Substitutions in a minibinder against an archaeal Myb-like domain-containing protein

The starting design was a 72-residue minibinder that lay with one helix and one strand against its target, a Myb-like domain-containing protein from Archaea. All structures here were computed, and every statement about binding came from a prediction for the interface, with nothing measured.

Target sequence: MKWLPEEVEVLKKLYGKKPAREIAKILRRSMYSIEKKARSLGLHRQDYWTKEEIEILEQHYTYASKEELLELLPKRTWNAIQNKAKQLGLKRRTRFKNEQDFKEYLESLRKVVEF

Starting binder: MHIEVDGLEVQVEMRDGILRVEIRVPSSMTLIEMLEVMVKAAEKVREQEPGLQVISAEIDQDRDTITMWFAQ

Predicted structure:
């Protein structure tokens, strides 16, 4: 159906900041209509990560198991999680120089988790 | 040498005076739990070969592995 100027402004503001599914609910249009209009306006689709999702990665990526991360981010594939973590500078590979090194690391992590 | 750590799959190889211990862990294991396994593994190695010391170690949470290298 025809797009009102107000609807176009909402789309421009939200496209790339919210998932197309949420924009479709806000505008009461199909996801296909959202994507088609965005394309005609030259708007770029990007892999949108919410503040909440980013916060989950920053708090848990290093400490949590792979299984726990997938449960915390159920809409994301493991590859998507790893790629976003890389963009944020987060890592899950750790090297240690000796036994005291990893014992001290363990103790430091226990203090953070217990807090 | 044979080491048992929490029923996990452990591979041990000695080459050129360096003992390499590789432990496979379930994907449900957290970083803290993997570090706890490393501490237990080091204790088990010392029980059998008291002169061996950890000279390097690595946790790889993408491959779900712990690797430790020991030498005199």
């Amino acid at each position: 159906m025809k797009w009102l100027p107000e609807e176009v402004e909402v789309l421009k503001k939200l496209y790339g900041k919210k998932p197309a599914r949420e924009i479709a609910k806000i505008l009461r249009r199909s996801m296909y209509s959202i994507e088609k209009k965005a394309r005609s306006l030259g708007l770029h689709r990007q892999d949108y990560w919410t503040k909440e999702e980013i916060e989950i990665l920053e708090q848990h990526y290093t400490y949590a198991s792979k299984e726990e991360l997938l449960e915390l981010l159920p809409k994301r594939t493991w590859n998507a999680i790893q790629n976003k973590a890389k963009q944020l500078g987060l890592k899950r590979r750790t090297r240690f120089k000796n036994e005291q090194d990893f014992k001290e690391y363990l103790e430091s992590l226990r203090k953070v988790v217990e807090f | 040498m044979h080491i048992e750590v929490d029923g996990l799959e452990v591979q041990v190889e000695m080459r050129d005076g360096i003992l390499r211990v590789e432990i496979r862990v379930p994907s449900s294991m957290t970083l803290i739990e993997m570090l706890e396994v490393m501490v237990k593994a080091a204790e088990k190695v010392r029980e059998q070969e008291p002169g061996l010391q950890v000279i390097s170690a690595e946790i790889d949470q993408d491959r779900d592995t712990i690797t430790m290298w020991f030498a005199q």

The binder's first helix laid Leu31, Ile32, Leu35, Met38 and Val39 on a hydrophobic target surface that included Phe96, Phe102, Tyr105, Leu106 and Leu109. Its third strand made backbone hydrogen bonds to the target's Thr94 and Phe96, in an arginine-rich loop. Binder loops reached toward the target's Lys66 and Arg92. This design was the current lead at the outset.

The first variant, L31Q, left computed binding about where it was. The binder's Leu31, in the first helix, had rested against the target's Thr62, Tyr63, Tyr105 and Leu109. Glutamine gave up Thr62, kept a backbone bond to Tyr63 and added hydrogen bonds to target Thr94 and Tyr105. Polar bonds may have compensated for the lost hydrophobic surface. The substitution was not kept.

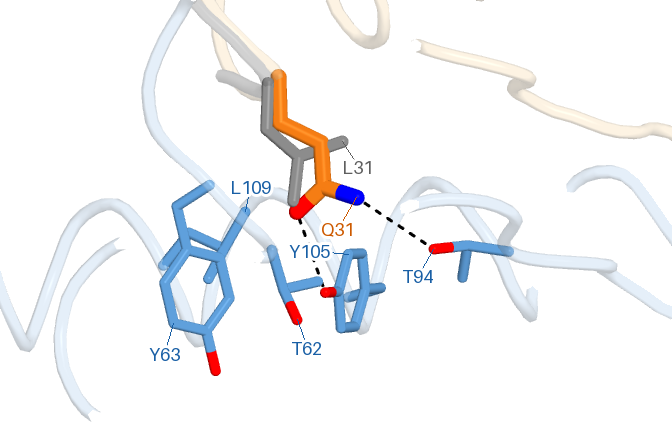
L31Q is shown with the old side chain gray, the new one orange, and target Thr62, Tyr63, Thr94, Tyr105 and Leu109 blue. In every panel, a dashed line is a polar contact in that particular model; a bond that most other predictions lack is treated as absent in the text.

With Q61M+R63N, predicted affinity was essentially unchanged, and so was the current lead. In this binder loop, methionine reproduced glutamine's backbone bond and packing with the target's Arg92. Asparagine removed a positive charge from beside target Arg93 but found no stable partner. Relieving that repulsion brought no evident benefit in this pairing.

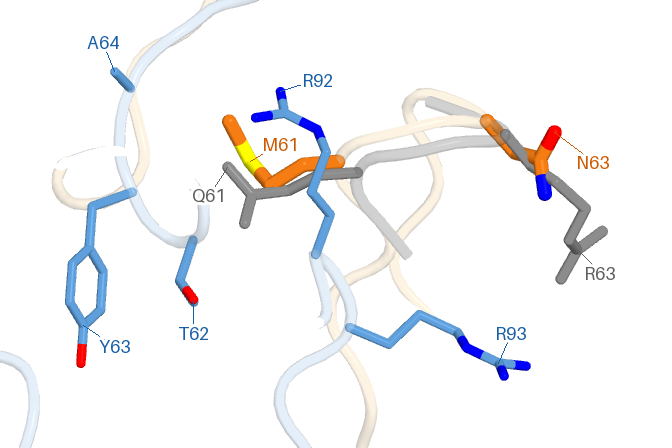
Q61M+R63N is shown with target Tyr63, Ala64, Arg92 and Arg93.

A42S+E58D sent computed binding down sharply and was dropped. The binder's Ala42 had grazed target Glu99 and Phe102, while its Glu58 formed salt bridges with target Arg93 and Arg95. The variant could not be placed reliably, so there were no new contacts to read. Serine is less favorable in a helix and aspartate has a shorter reach, but neither could be singled out.

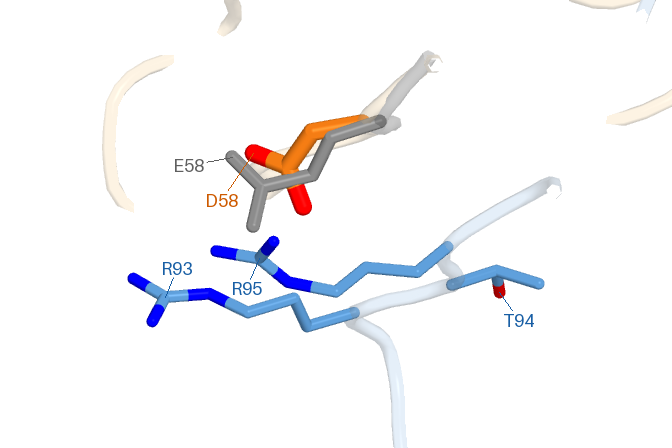
E58D is shown near target Arg93, Thr94 and Arg95, with the variant laid onto the earlier pose.

A42Y alone also produced a large decrease in predicted affinity. Again no dependable pose emerged. Alanine had only brushed the target's Glu99 and Phe102, and a plausible inference was that this spot on the binder helix could not easily accommodate an aromatic ring. Alanine stayed.

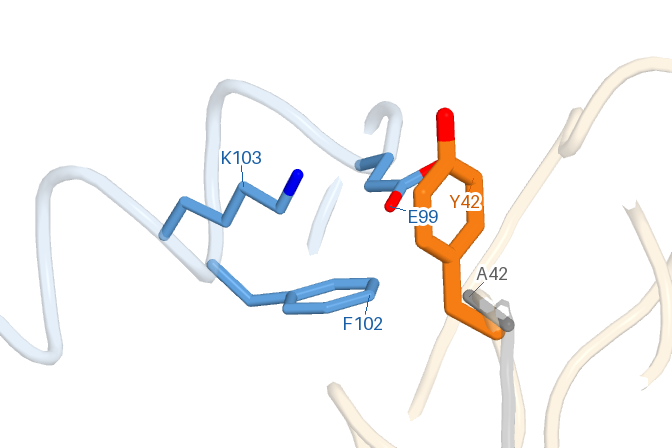
A42Y is shown near target Glu99, Phe102 and Lys103, with the variant laid onto the earlier pose.

Computed binding went down with I32V+L35I, which was discarded. The binder settled into a different pose. Its residue 32 kept target Val113 but lost Leu106 and Leu109, while its residue 35 traded target Phe96 and Tyr105 for Leu109 and Arg110. Both replacements were hydrophobic, which suggested that length and branching mattered on this face of the helix.

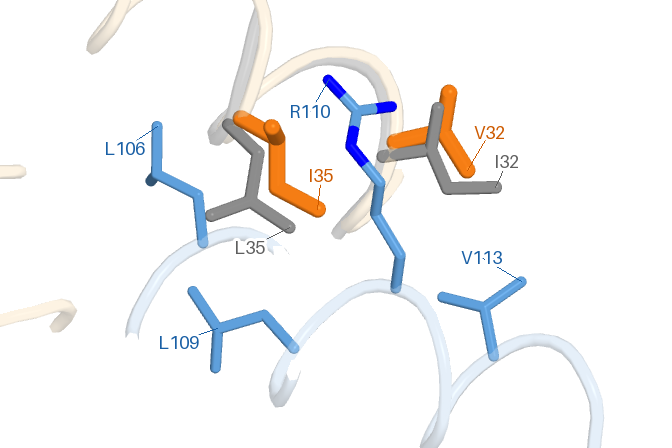
I32V+L35I is shown with target Leu106, Leu109, Arg110 and Val113, with the old binder laid onto the new pose.

T30N increased predicted affinity. In the binder loop just before the helix, threonine had made only glancing contact with the target's Tyr63, Ser65 and Glu68. Asparagine settled against target Ala64 and Ser65, perhaps because a polar side chain that branches farther from the backbone fitted that loop more closely. This variant became the current lead.

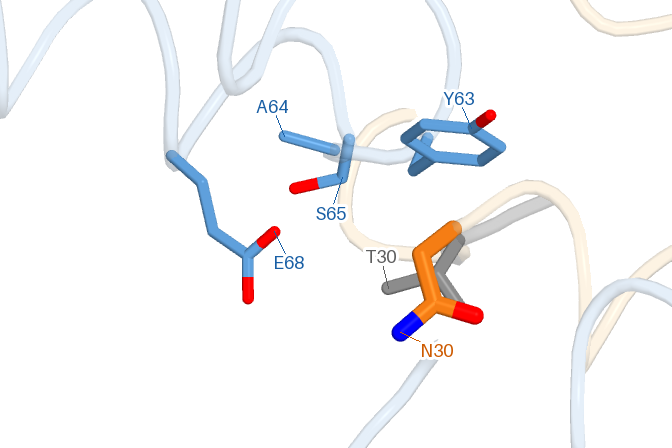
T30N is shown with target Tyr63, Ala64, Ser65 and Glu68.

On that background, S27G+L31Q made computed binding go up. The backbone bond from binder residue 27 moved from target Lys66 to Glu67, possibly helped by glycine's flexibility. The binder's Gln31 held on to target Tyr63 and leaned against Arg92, leaving Thr62, Tyr105 and Leu109. Elsewhere, binder Gln61 exchanged its backbone pairing with target Arg92 for another hydrogen bond to that residue, and binder Asp62 bonded to target Trp78. L31Q had been neutral in the starting design, but glycine was never tested alone, so the credit belonged to the pair. Both were carried forward.

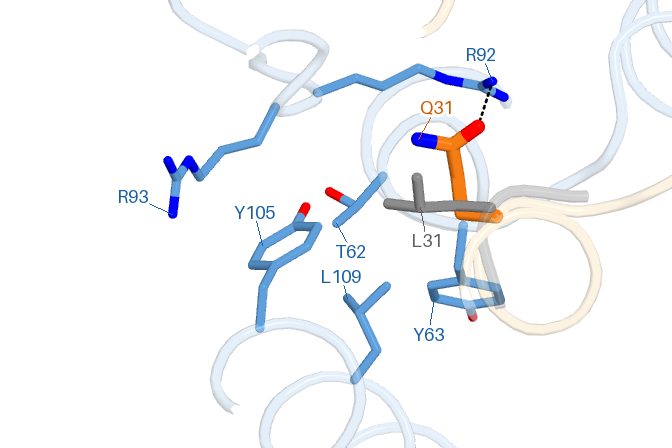
L31Q is shown with target Thr62, Tyr63, Arg92, Tyr105 and Leu109.

Predicted affinity held steady with V54I+E58G, and the pair was not adopted. On the binder's third strand, isoleucine covered target Asn98, Glu99 and Phe102 just as valine had. Glycine surrendered the salt bridge to target Arg95 and scarcely reached Thr94. Either that bridge contributed little or the larger hydrophobic side chain offset its loss.

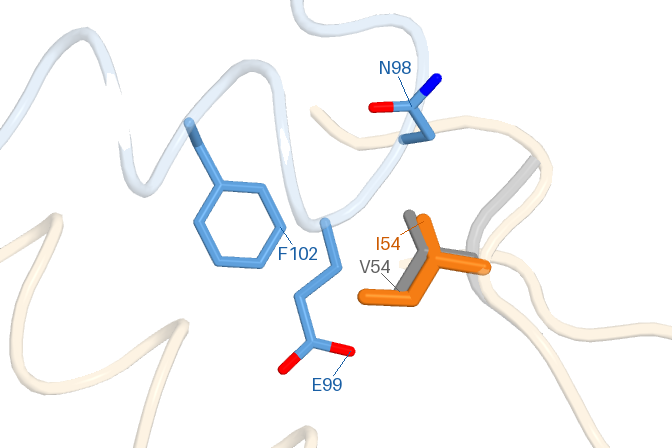
V54I is shown with target Asn98, Glu99 and Phe102.

The charge reversal E36K made little difference to computed binding. The binder's Glu36 had touched target Leu106 and formed a salt bridge with Arg110. Lysine preserved the packing while putting a positive charge near that arginine. The aliphatic part of the side chain may therefore have mattered more than its charge. The current lead retained glutamate.

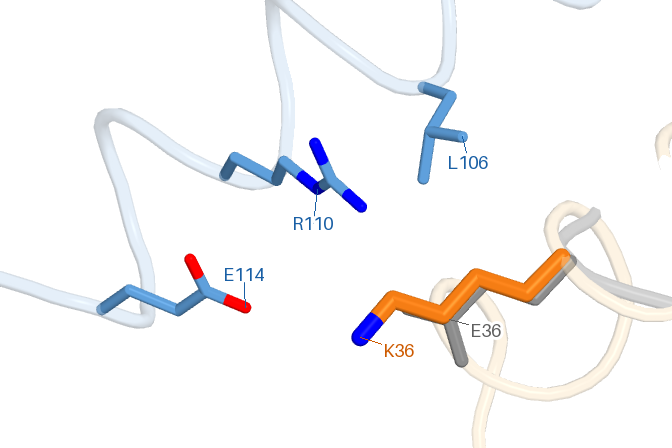
E36K is shown with target Leu106, Arg110 and Glu114.

For E36T+A57F, predicted affinity decreased steeply, and neither was kept. Threonine lost glutamate's contacts with target Leu106 and Arg110. Phenylalanine, on the binder strand, retained alanine's backbone bond to target Phe96 and its packing with Phe96 and Phe102. Meanwhile binder Ile32 came away from target Leu106 and Leu109, and binder Val39 from target Lys103. The helix seemed to have loosened, whether through the shorter side chain, the added ring or both.

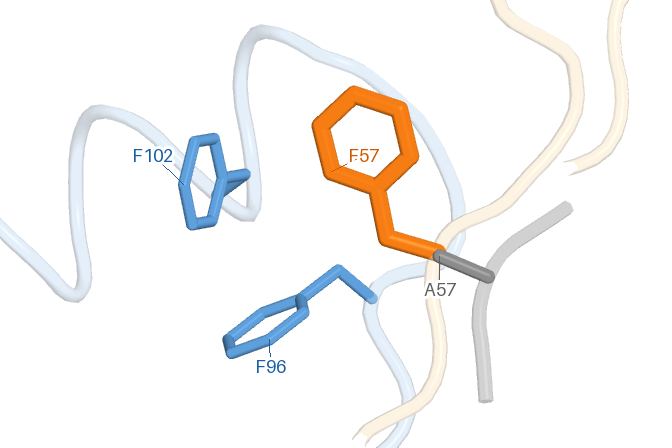
A57F is shown with target Phe96 and Phe102.

Q31R drove computed binding far down. Arginine kept glutamine's hold on target Tyr63, added hydrogen bonds to Thr62, Thr94 and Tyr105, and reached Leu109, so the local contacts did not explain the result. Placing a positive charge near the target's basic loop may have been costly. Binder Ile32 also lost target Leu106, and the bonds to target Arg92 and Trp78 disappeared. Glutamine remained.

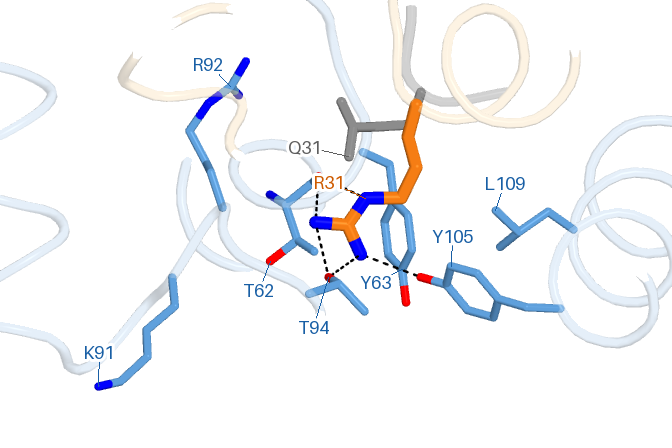
Q31R is shown with target Thr62, Tyr63, Lys91, Arg92, Thr94 and Tyr105.

G27R+N30T brought a large decrease in predicted affinity and was set aside. Arginine lacked glycine's backbone bond to target Glu67, and threonine gave up asparagine's packing against target Ala64 and Ser65. The neighboring binder Gln31 detached from target Tyr63 as well. Undoing the earlier gain at position 30 probably contributed, although its share could not be separated from that of arginine.

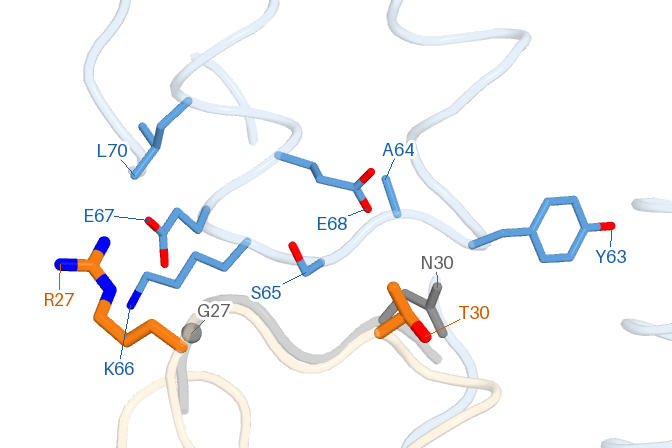
G27R+N30T is shown with target Tyr63, Ala64, Ser65, Lys66 and Glu67.

After I55Q, computed binding was much the same. At this binder strand position, both isoleucine and glutamine merely skimmed the target's Lys97, so there was apparently little interaction to gain or lose. The current lead stood.

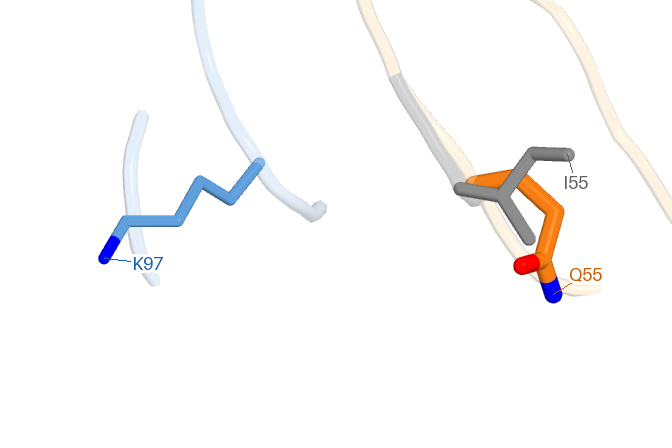
I55Q is shown with target Lys97.

Predicted affinity decreased greatly with M38L+A42Y, which went no further. The binder's Met38 had spanned target Phe96 and Phe102, whereas leucine reached only Phe102. Where alanine had rested on target Glu99, tyrosine hydrogen-bonded to it and met Phe102, but contacts elsewhere with target Leu106, Arg92 and Trp78 were lost. The result agreed with the earlier A42Y variant, leaving leucine's own effect uncertain.

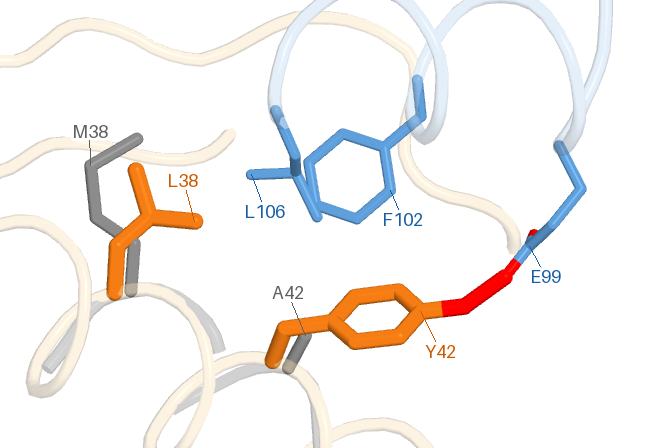
M38L+A42Y is shown with target Glu99, Phe102 and Leu106, with the old binder laid onto the new pose.

M29V+L35F took computed binding down a long way, and the pair was rejected. Binder residue 29 hardly met target Ser65 in either form. Phenylalanine kept leucine's target partners, Phe96, Phe102, Tyr105 and Leu106, and added Leu109. However, binder Glu36 left target Leu106, and the bonds to target Arg92 and Trp78 broke. The ring may have nudged the binder out of its seat, though it was not tested separately.

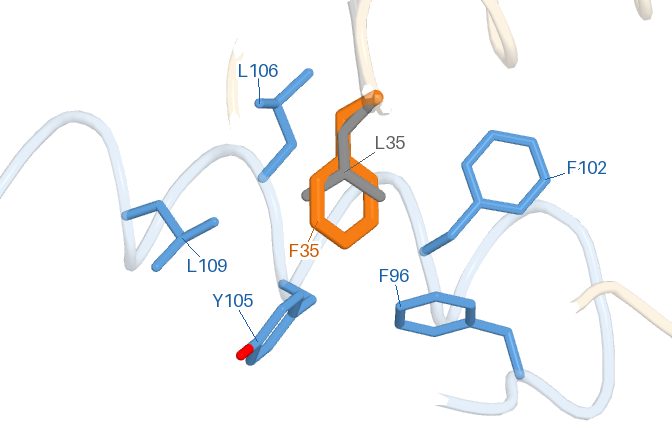
L35F is shown with target Phe96, Phe102, Tyr105, Leu106 and Leu109.

With S28P+M68Y, predicted affinity decreased, so the current lead was retained. Proline pressed against target Glu67, which serine had only brushed, and tyrosine on the binder's fourth strand met target Phe102 as methionine had. Binder Gln31 gained contacts, but Asn30, Ile32 and Val54 lost theirs with the target's Ser65, Leu106 and Phe102, respectively. A stiffer loop or crowding around Phe102 could have been responsible.

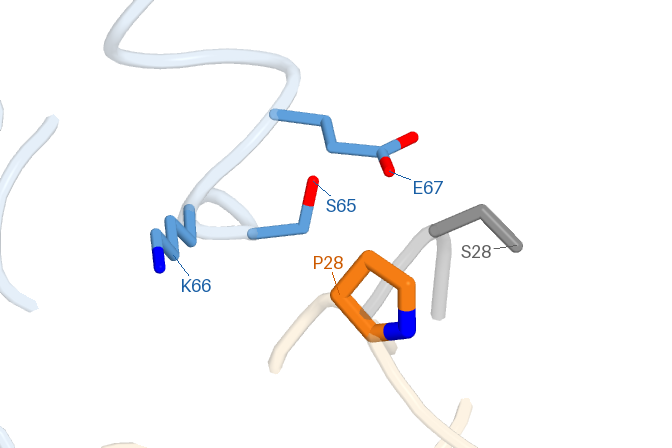
S28P is shown with target Ser65, Lys66 and Glu67.

Computed binding went down heavily for M38W+S56I, and both were discarded. The binder's Met38 had lain against target Phe96 and Phe102, while its Ser56 grazed target Phe96 and Lys97. No trustworthy pose was found for the variant. Tryptophan may have been too bulky for the space that flexible methionine filled, but an effect of isoleucine could not be excluded.

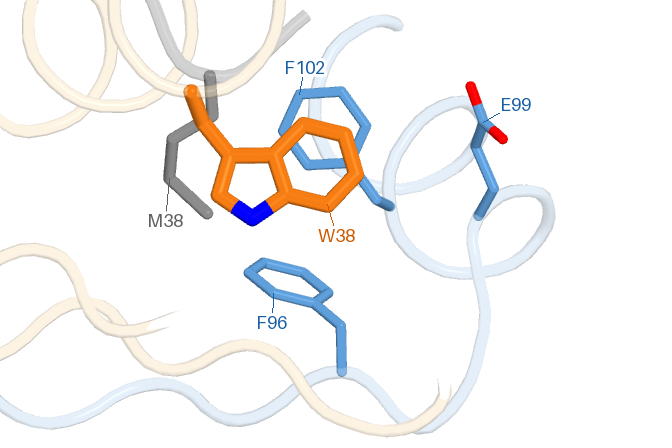
M38W is shown with target Phe96, Glu99 and Phe102.

Q61E gave an increase in predicted affinity. The binder's glutamine had hydrogen-bonded to target Arg92. Glutamate formed a salt bridge there, lay against target Trp78 and made a backbone hydrogen bond to target Lys66, although binder Asp62 lost its bond to Trp78. A negative charge on a side chain of nearly the same shape plausibly suited this basic neighborhood, and it was kept.

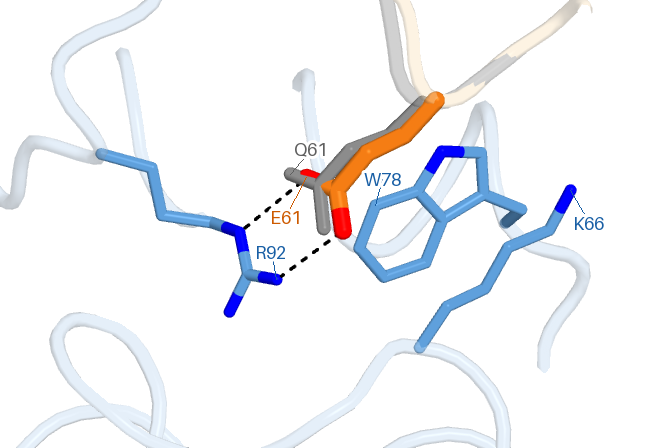
Q61E is shown with target Lys66, Trp78 and Arg92.

The best design overall thus carried S27G+T30N+L31Q+Q61E, and its computed binding was far above that of the starting design.

Final binder: MHIEVDGLEVQVEMRDGILRVEIRVPGSMNQIEMLEVMVKAAEKVREQEPGLQVISAEIDEDRDTITMWFAQ

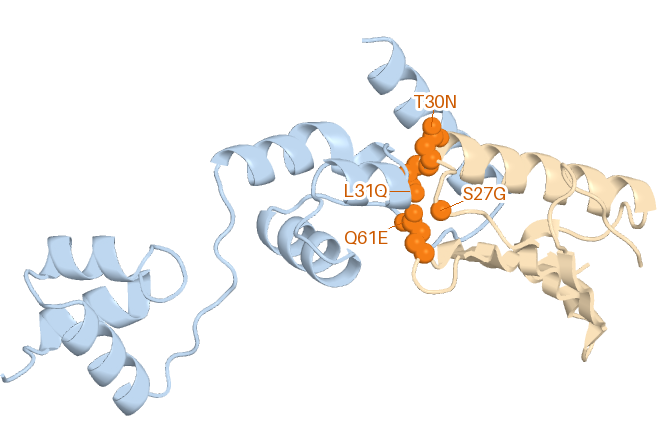
The final complex is shown with the target pale blue, the binder pale orange and the side chains that differ from the start as orange spheres.

So what did this target want from a binder? The predictions favored a helix of moderately sized hydrophobic side chains, the binder's Ile32, Leu35, Met38 and Val39, over the target's Phe96, Phe102 and Leu106. Beside it, binder Ala57 and Ile59 paired their backbones with target Phe96 and Thr94, while binder Val54 and Met68 closed around target Phe102.

The predicted gains came at the edge of that core. They favored asparagine at binder position 30, glycine at 27 together with glutamine at 31, and glutamate at 61 facing the target's Arg92. Binder positions 36 and 55 tolerated lysine and glutamine, respectively, and the salt bridge from position 58 could be spared, at least alongside V54I.

The predictions argued most directly against arginine at binder position 31 and tyrosine at 42. Every variant that put an aromatic ring at binder position 35, 38, 57 or 68 also lost computed binding, though each carried a second substitution. Extra contacts at one residue often came with losses elsewhere, so the models favored preserving the fit of the core and matching the surrounding loops to the target's shape and charge.